The target is a hydrolase, possibly one domain of it, with the sequence: MIYCFDIDGTICTLTFNSSYEKAQPFPEMLKKINSLYDEGHRIIFFTARGCTSGIDHTDLTLRQLEEWGVKYHELIMNRKPHYDLLVDDKAINVEDFKRATGLK

The starting nanobody, numbered sequentially along the chain like the target, is: QVQLQESGGGLEQPGGSLRLSCATSGVFLYVEAMGWYRQAPGKQRELVATFRSSSSIRYADFVEGRFTISRDNAKNTVYLQMNGLRPEDTAVYYCHALLRLSEGQVFRHYWGQGTQVTVSS

The predicted pose of the binder on its target:
Amino acid sequence: MIYCFDIDGTICTLTFNSSYEKAQPFPEMLKKINSLYDEGHRIIFFTARGCTSGIDHTDLTLRQLEEWGVKYHELIMNRKPHYDLLVDDKAINVEDFKRATGLK
Amino acid sequence: QVQLQESGGGLEQPGGSLRLSCATSGVFLYVEAMGWYRQAPGKQRELVATFRSSSSIRYADFVEGRFTISRDNAKNTVYLQMNGLRPEDTAVYYCHALLRLSEGQVFRHYWGQGTQVTVSS
Repeated sequence: MIYCFDIDGTICTLTFNSSYEKAQPFPEMLKKINSLYDEGHRIIFFTARGCTSGIDHTDLTLRQLEEWGVKYHELIMNRKPHYDLLVDDKAINVEDFKRATGLK
Repeated sequence: QVQLQESGGGLEQPGGSLRLSCATSGVFLYVEAMGWYRQAPGKQRELVATFRSSSSIRYADFVEGRFTISRDNAKNTVYLQMNGLRPEDTAVYYCHALLRLSEGQVFRHYWGQGTQVTVSS
């Protein structure tokens, strides 16, 4: 399968005032993503970081993904709009994903 | 389209030397990072050395000055000179590229097939 994951609130903590350098990873989520990668699934990260502010957070984001040890095929920056709620036929909430995959 | 092919692996004695080469083909418009990773049996893949688009070079701490990354832009080839080899360096070595695509908004990882390096104990 091809999985597209958000970053903030999905694989790491939300941060105050877009202080993304302070984000802390969710180890069990990262472990699950790496398992999906090792099983041959394609992993894409799609983030809205900087889309409202116009600040480019690419270098920080690439460094964090490397430091956190998550395996992925692509990172997409600066294309995701800011929204409050996504309605889509191929979307799942993080909590429902955790339940469906046995994460705590 | 984009392909990475490693060569230069083999069997070596402790203290010996090997030079790995990574030939690249396809369209390399914007290279964000390019270098070498390794994976020993039962361990996770780990960084060895990489060039970044800022022309900075990073080495993993375990390299301890023994390995040198270099490139020949005319040949689209990246090298890893490995000196002072130790049994702990035994692993499959992968060439890696992180390319910036689609007006610089998409960043994609590419990996070679790997070349085996074995250092006798």

All structures and outcomes are computed rather than measured, with each effect resting on how a predicted interface scores.

Trial 1 makes the swap R52Y in CDR2, and the variant badly underperforms the starting design in silico. The binder's R52 forms a salt bridge with the target's E66, and with tyrosine there is no reliable pose. Losing that charge pair is the likely cause.

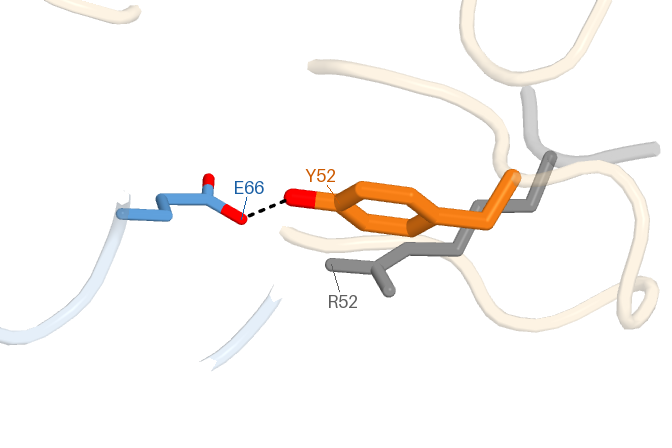
R52Y beside the target's E66, with the old side chain gray, the new one orange and target residues blue. The close-ups each come from a single predicted structure, whose polar contacts are dashed; only those that persist from model to model count as bonds in the text.

Trial 2 combines L98A, Q105Y and F107Y in CDR3 and is far inferior by the score. Originally, L98 grazes the target's L62, Q105 hydrogen-bonds to its M77 and R79, and F107 rests against its T58, L62 and M77. The variant cannot be placed with confidence, and no single swap can be blamed.

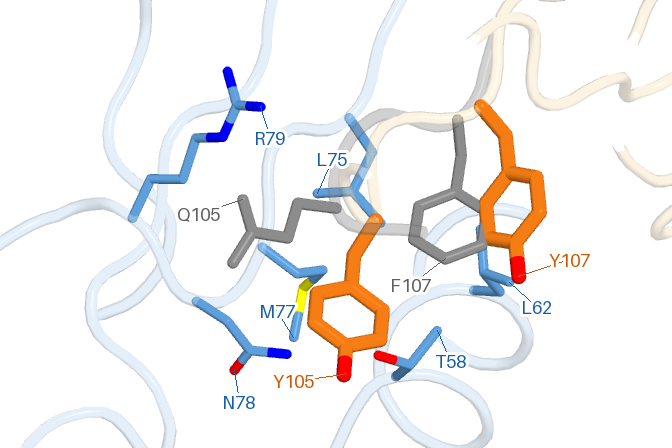
F107Y and Q105Y, overlaid on the earlier pose, near the target's T58, L62, L75 and M77 to R79.

Trial 3 tries F107S alone, which underperforms by a wide margin and leaves the pose uncertain. Serine could still make the backbone hydrogen bond to the target's L75, so the missing piece is probably the ring's nonpolar bulk.

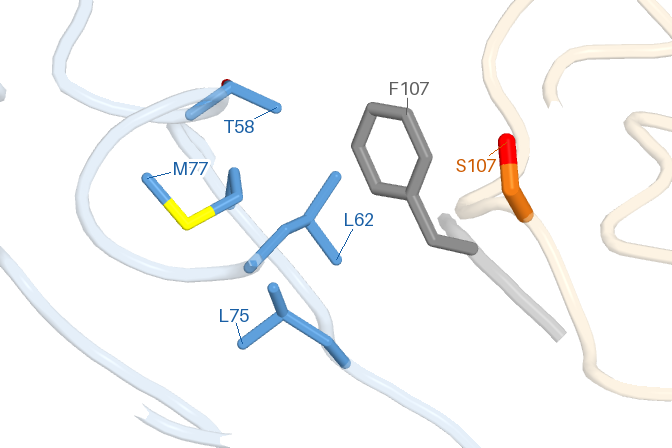
F107S, overlaid on the earlier pose, with the target's T58, L62, L75 and M77.

In trial 4, H109W in CDR3 outperforms the starting design and becomes the running best. Like histidine, tryptophan packs against and hydrogen-bonds to the target's Y72 and pairs with the H73 backbone. Meanwhile the binder's Q105 trades the target's R79 for hydrogen bonds to D56 and T58. The gain may come from the larger ring or from this rearrangement.

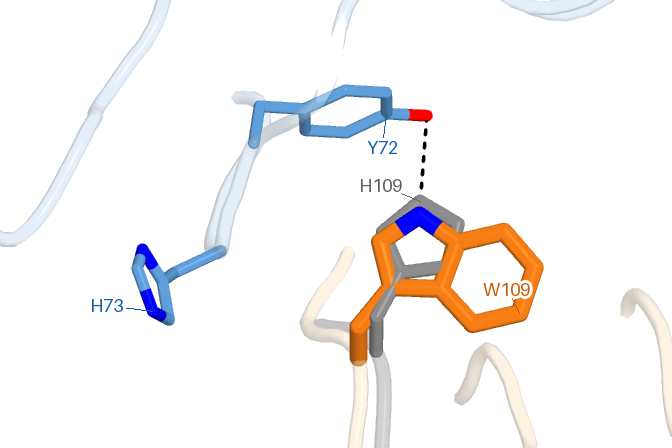
H109W with the target's Y72 and H73.

Trial 5, W109E, is far inferior to the running best. The ring lying against the target's Y72 is gone, and no dependable pose emerges. In this background, glutamate apparently cannot make up for that packing.

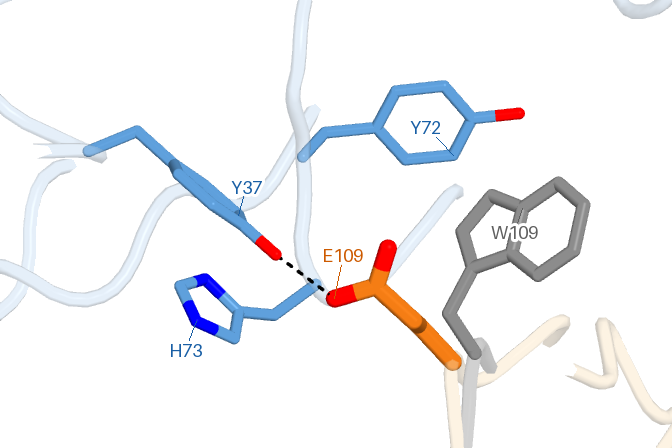
W109E with the target's Y37, Y72 and H73.

With R52F, trial 6 underperforms the running best. Phenylalanine still lies against the target's E66 but cannot form arginine's salt bridge, which plausibly explains the drop. The binder's Q105 also loses its hydrogen bond to the target's D56.

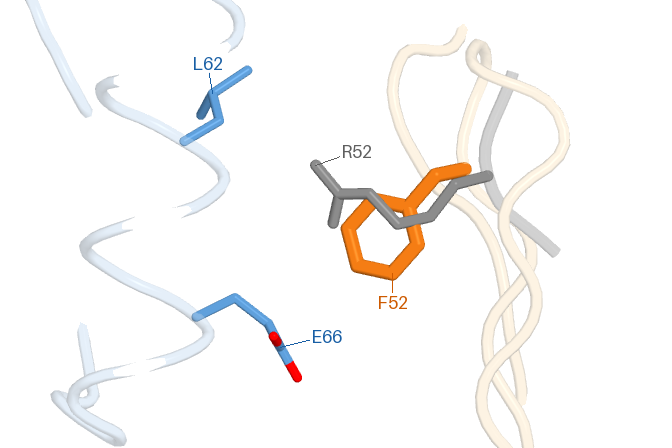
R52F with the target's L62 and E66.

Trial 7 returns to R52Y, now alongside W109, and is inferior by the score. This time there is a pose, in which tyrosine hydrogen-bonds to the target's E66, seemingly a poor substitute for the salt bridge. The binder's Q105 also lets go of the target's D56 and T58.

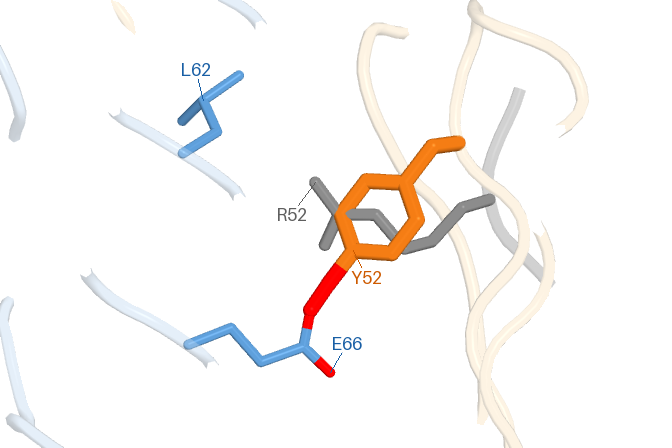
R52Y with the target's L62 and E66.

The L98S swap of trial 8 underperforms heavily in silico. Leucine only brushes the target's L62 and Y72, so direct contacts hardly explain why the pose becomes uncertain. It may help hold CDR3 in shape.

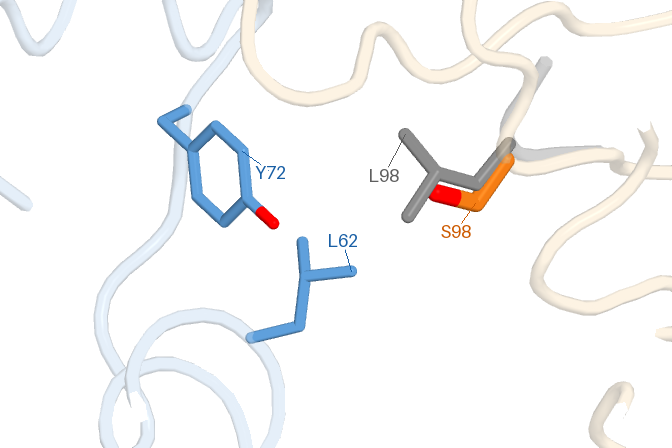
L98S, overlaid on the earlier pose, with the target's L62 and Y72.

Trial 9 brings together R52F, F107I and W109E, and the result is superior by the score, making it the running best. F52 gives up the salt bridge but spreads across the target's L62, R63 and E66, while the binder's L47 and T50 pick up contacts with E66. I107 loses the target's T58 but keeps L62 and L75. E109 leaves the target's Y72, hydrogen-bonds to its Y37 and retains the H73 backbone bond. The binder's E32 also no longer sits near the target's like-charged D59.

R52F and W109E each underperform alone, so their effects evidently depend on context. The smaller isoleucine may let the binder settle differently, but F107I is never tested separately.

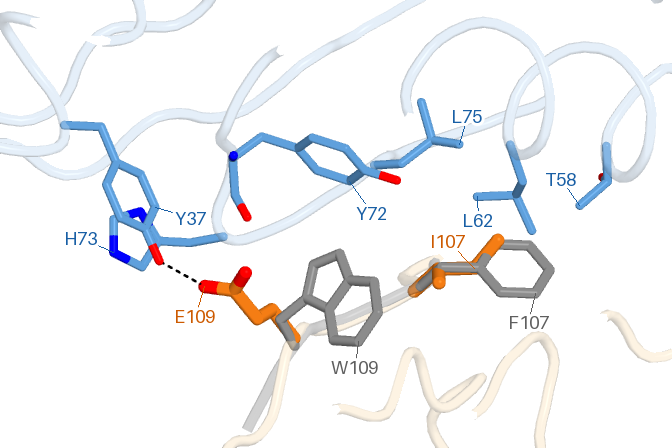
F107I and W109E with the target's Y37, T58, L62, Y72, H73 and L75.

In trial 10, R108G in CDR3 badly underperforms the new running best. Arginine packs against the target's E74 and forms a salt bridge with it, despite the positive R42 nearby. Glycine removes that side chain and probably loosens the backbone, and no credible pose remains.

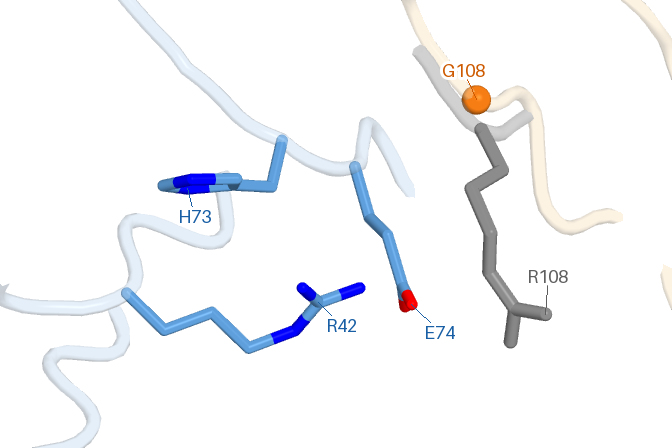
R108G with the target's R42, H73 and E74.

Trial 11 introduces Q105W, which outperforms the running best and takes its place. Tryptophan keeps the backbone hydrogen bond to the target's M77 and the packing against R79, while dropping glutamine's hydrogen bond to R79. A broad aromatic ring suits an arginine neighbour, so better stacking may be the reason.

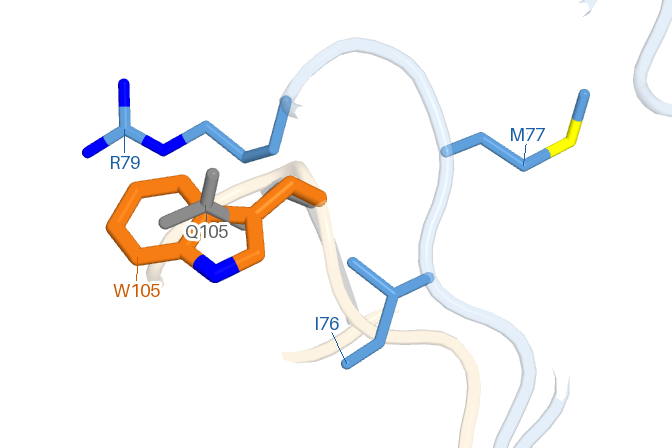
Q105W with the target's I76, M77 and R79.

Trial 12 joins R58P in CDR2 with I107N and R108E, and is far inferior by the score, with no trustworthy pose. Proline cannot keep R58's salt bridge to the target's E66, asparagine brings polarity to its L62 and L75, and glutamate would face its negative E74. Any of these could be responsible.

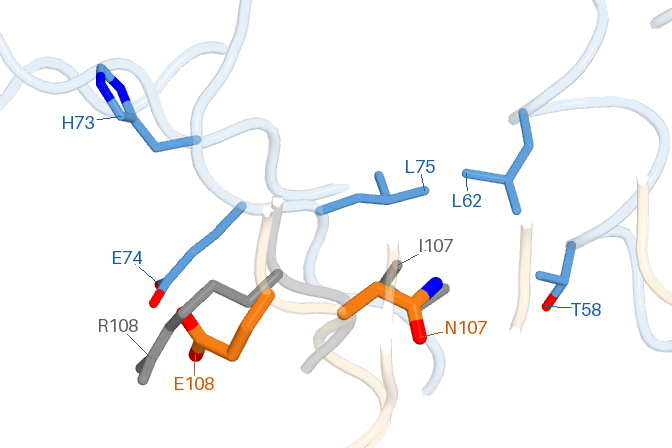
I107N and R108E, overlaid on the earlier pose, with the target's T58, L62, H73, E74 and L75.

For trial 13 the swap is R100P in CDR3, and it underperforms severely. R100 hydrogen-bonds to the target's T58, whereas the proline variant has no settled placement. Besides costing that bond, proline may distort the loop.

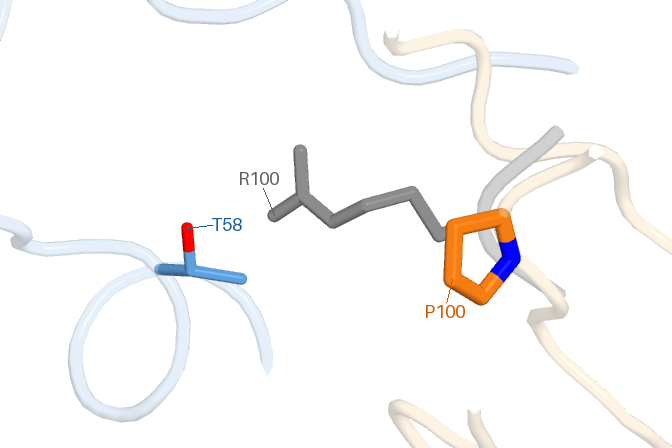
R100P, overlaid on the earlier pose, with the target's T58.

I107A, in trial 14, is far inferior to the running best and also yields an uncertain pose. Alanine is nonpolar but probably too short to fill the space isoleucine occupies against the target's L62 and L75.

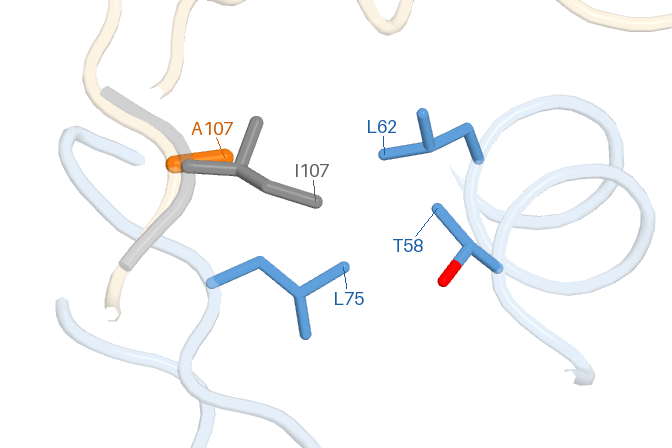
I107A, overlaid on the earlier pose, with the target's T58, L62 and L75.

Trial 15 tests R108H, which underperforms in silico. Histidine still packs against the target's E74, and the binder's V106 gains contact with the target's I76, but the salt bridge disappears. The milder loss than with glycine suggests that both packing and charge count here.

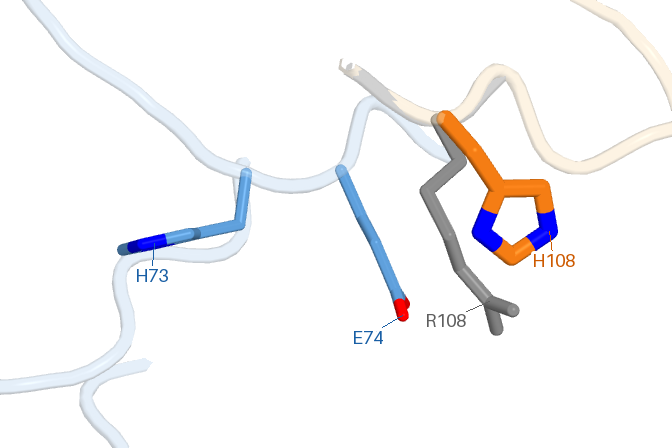
R108H with the target's H73 and E74.

Trial 16 applies F52D, R58K and E109L, and underperforms by a large margin. Neither D52 nor K58 keeps a stable hold on the target, and the binder's L47 and T50 lose bonds or packing with its E66, although the binder's own Y37 gains a hydrogen bond there. L109 rests against the target's Y72 and H73 but drops the bond to the target's Y37. Aspartate may be repelled by this acidic helix, though the swaps cannot be separated.

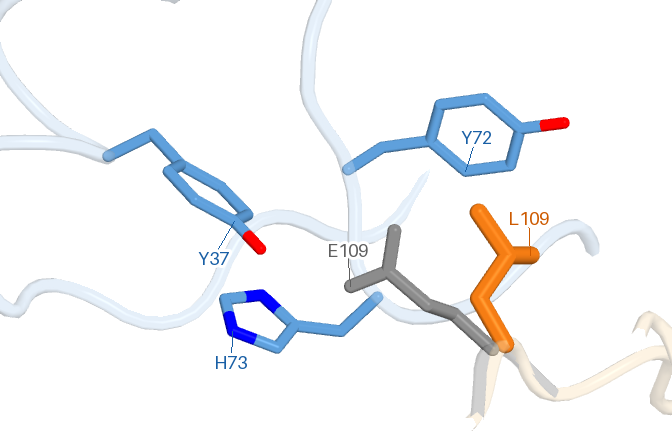
E109L with the target's Y37, Y72 and H73.

In trial 17, S56Q in CDR2 is about level with the running best and is not kept. Serine just skims the target's D59 and R63, while the longer glutamine packs against R63. That extra contact appears to add little.

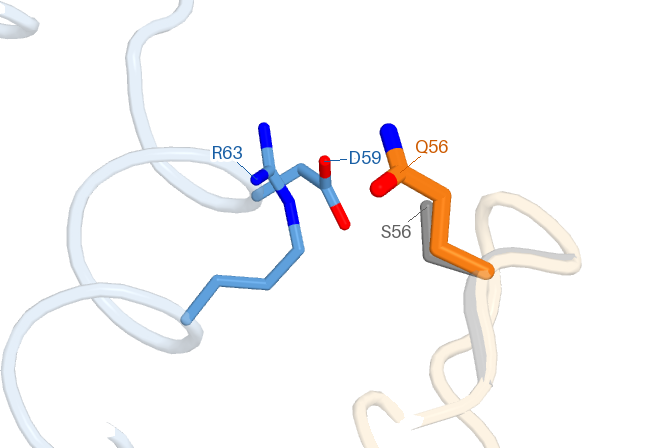
S56Q with the target's D59 and R63.

Trial 18 revisits L98S in the current background, where it is inferior by the score, though less so than before. Leucine's packing against the target's Y72 gives way to serine touching its L62, and the binder's E109 shifts from the target's Y37 to Y72. Both results suggest that leucine's bulk supports this part of the interface.

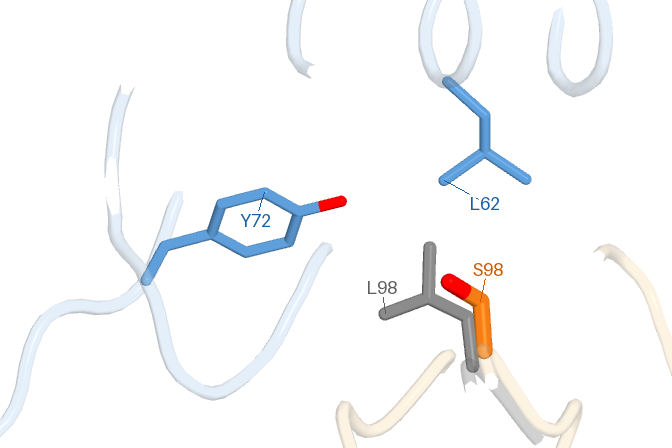
L98S with the target's L62 and Y72.

Trial 19 makes the swap I107L, which underperforms sharply. Leucine has the same packing partners, the target's L62 and L75, and the same backbone bond, so the contacts do not explain the loss. Isoleucine's branched shape, which favors an extended backbone, may matter.

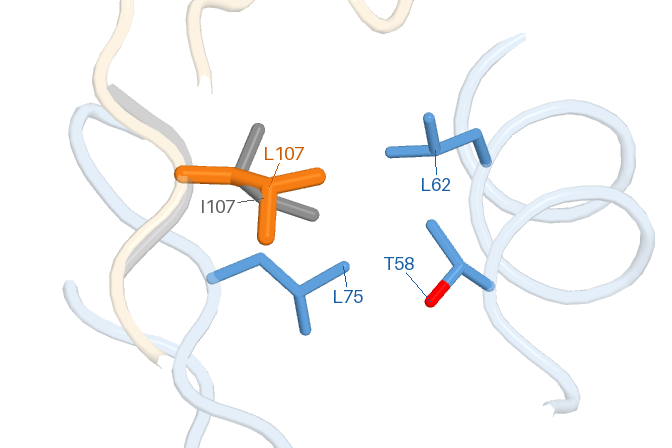
I107L with the target's T58, L62 and L75.

The overall best is the design from trial 11, which carries R52F, Q105W, F107I and H109E relative to the start. It far outperforms the starting design in silico, and its interface is predicted with confidence.

Its sequence is: QVQLQESGGGLEQPGGSLRLSCATSGVFLYVEAMGWYRQAPGKQRELVATFFSSSSIRYADFVEGRFTISRDNAKNTVYLQMNGLRPEDTAVYYCHALLRLSEGWVIREYWGQGTQVTVSS

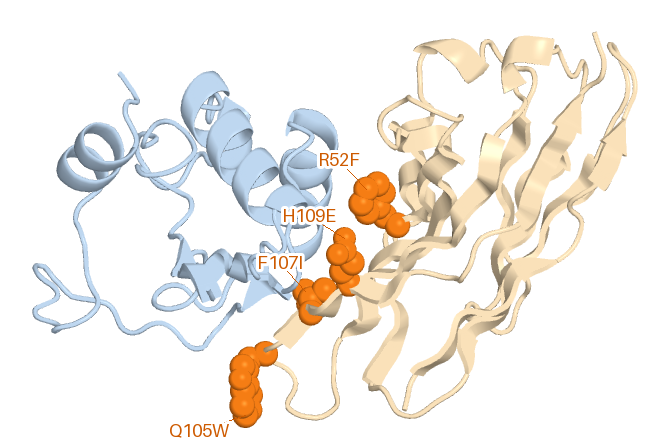
The final complex, with the target pale blue, the binder pale orange and side chains that differ from the start as orange spheres.

The predictions favor a binder whose CDR3 runs along the target's strand, with positions 105, 107 and 109 making backbone hydrogen bonds to the target's M77, L75 and H73. On the binder, they favor tryptophan at 105 against the target's R79, isoleucine at 107 against its L62 and L75, and arginine at 108 paired with its E74. The binder's L98 and R100 are worth keeping for the target's Y72 and T58.

On the target's helix, the favored arrangement has the binder's F52 covering L62, R63 and E66, with its T50 and R58 supplying polar partners for E66. F52 and E109, which reaches the target's Y37, help only as part of the set with I107. Without that set, arginine at 52 and tryptophan at 109 do better.

The predictions argue against small side chains or even leucine at binder position 107, serine at 98, proline at 100 and loss of the positive charge at 108.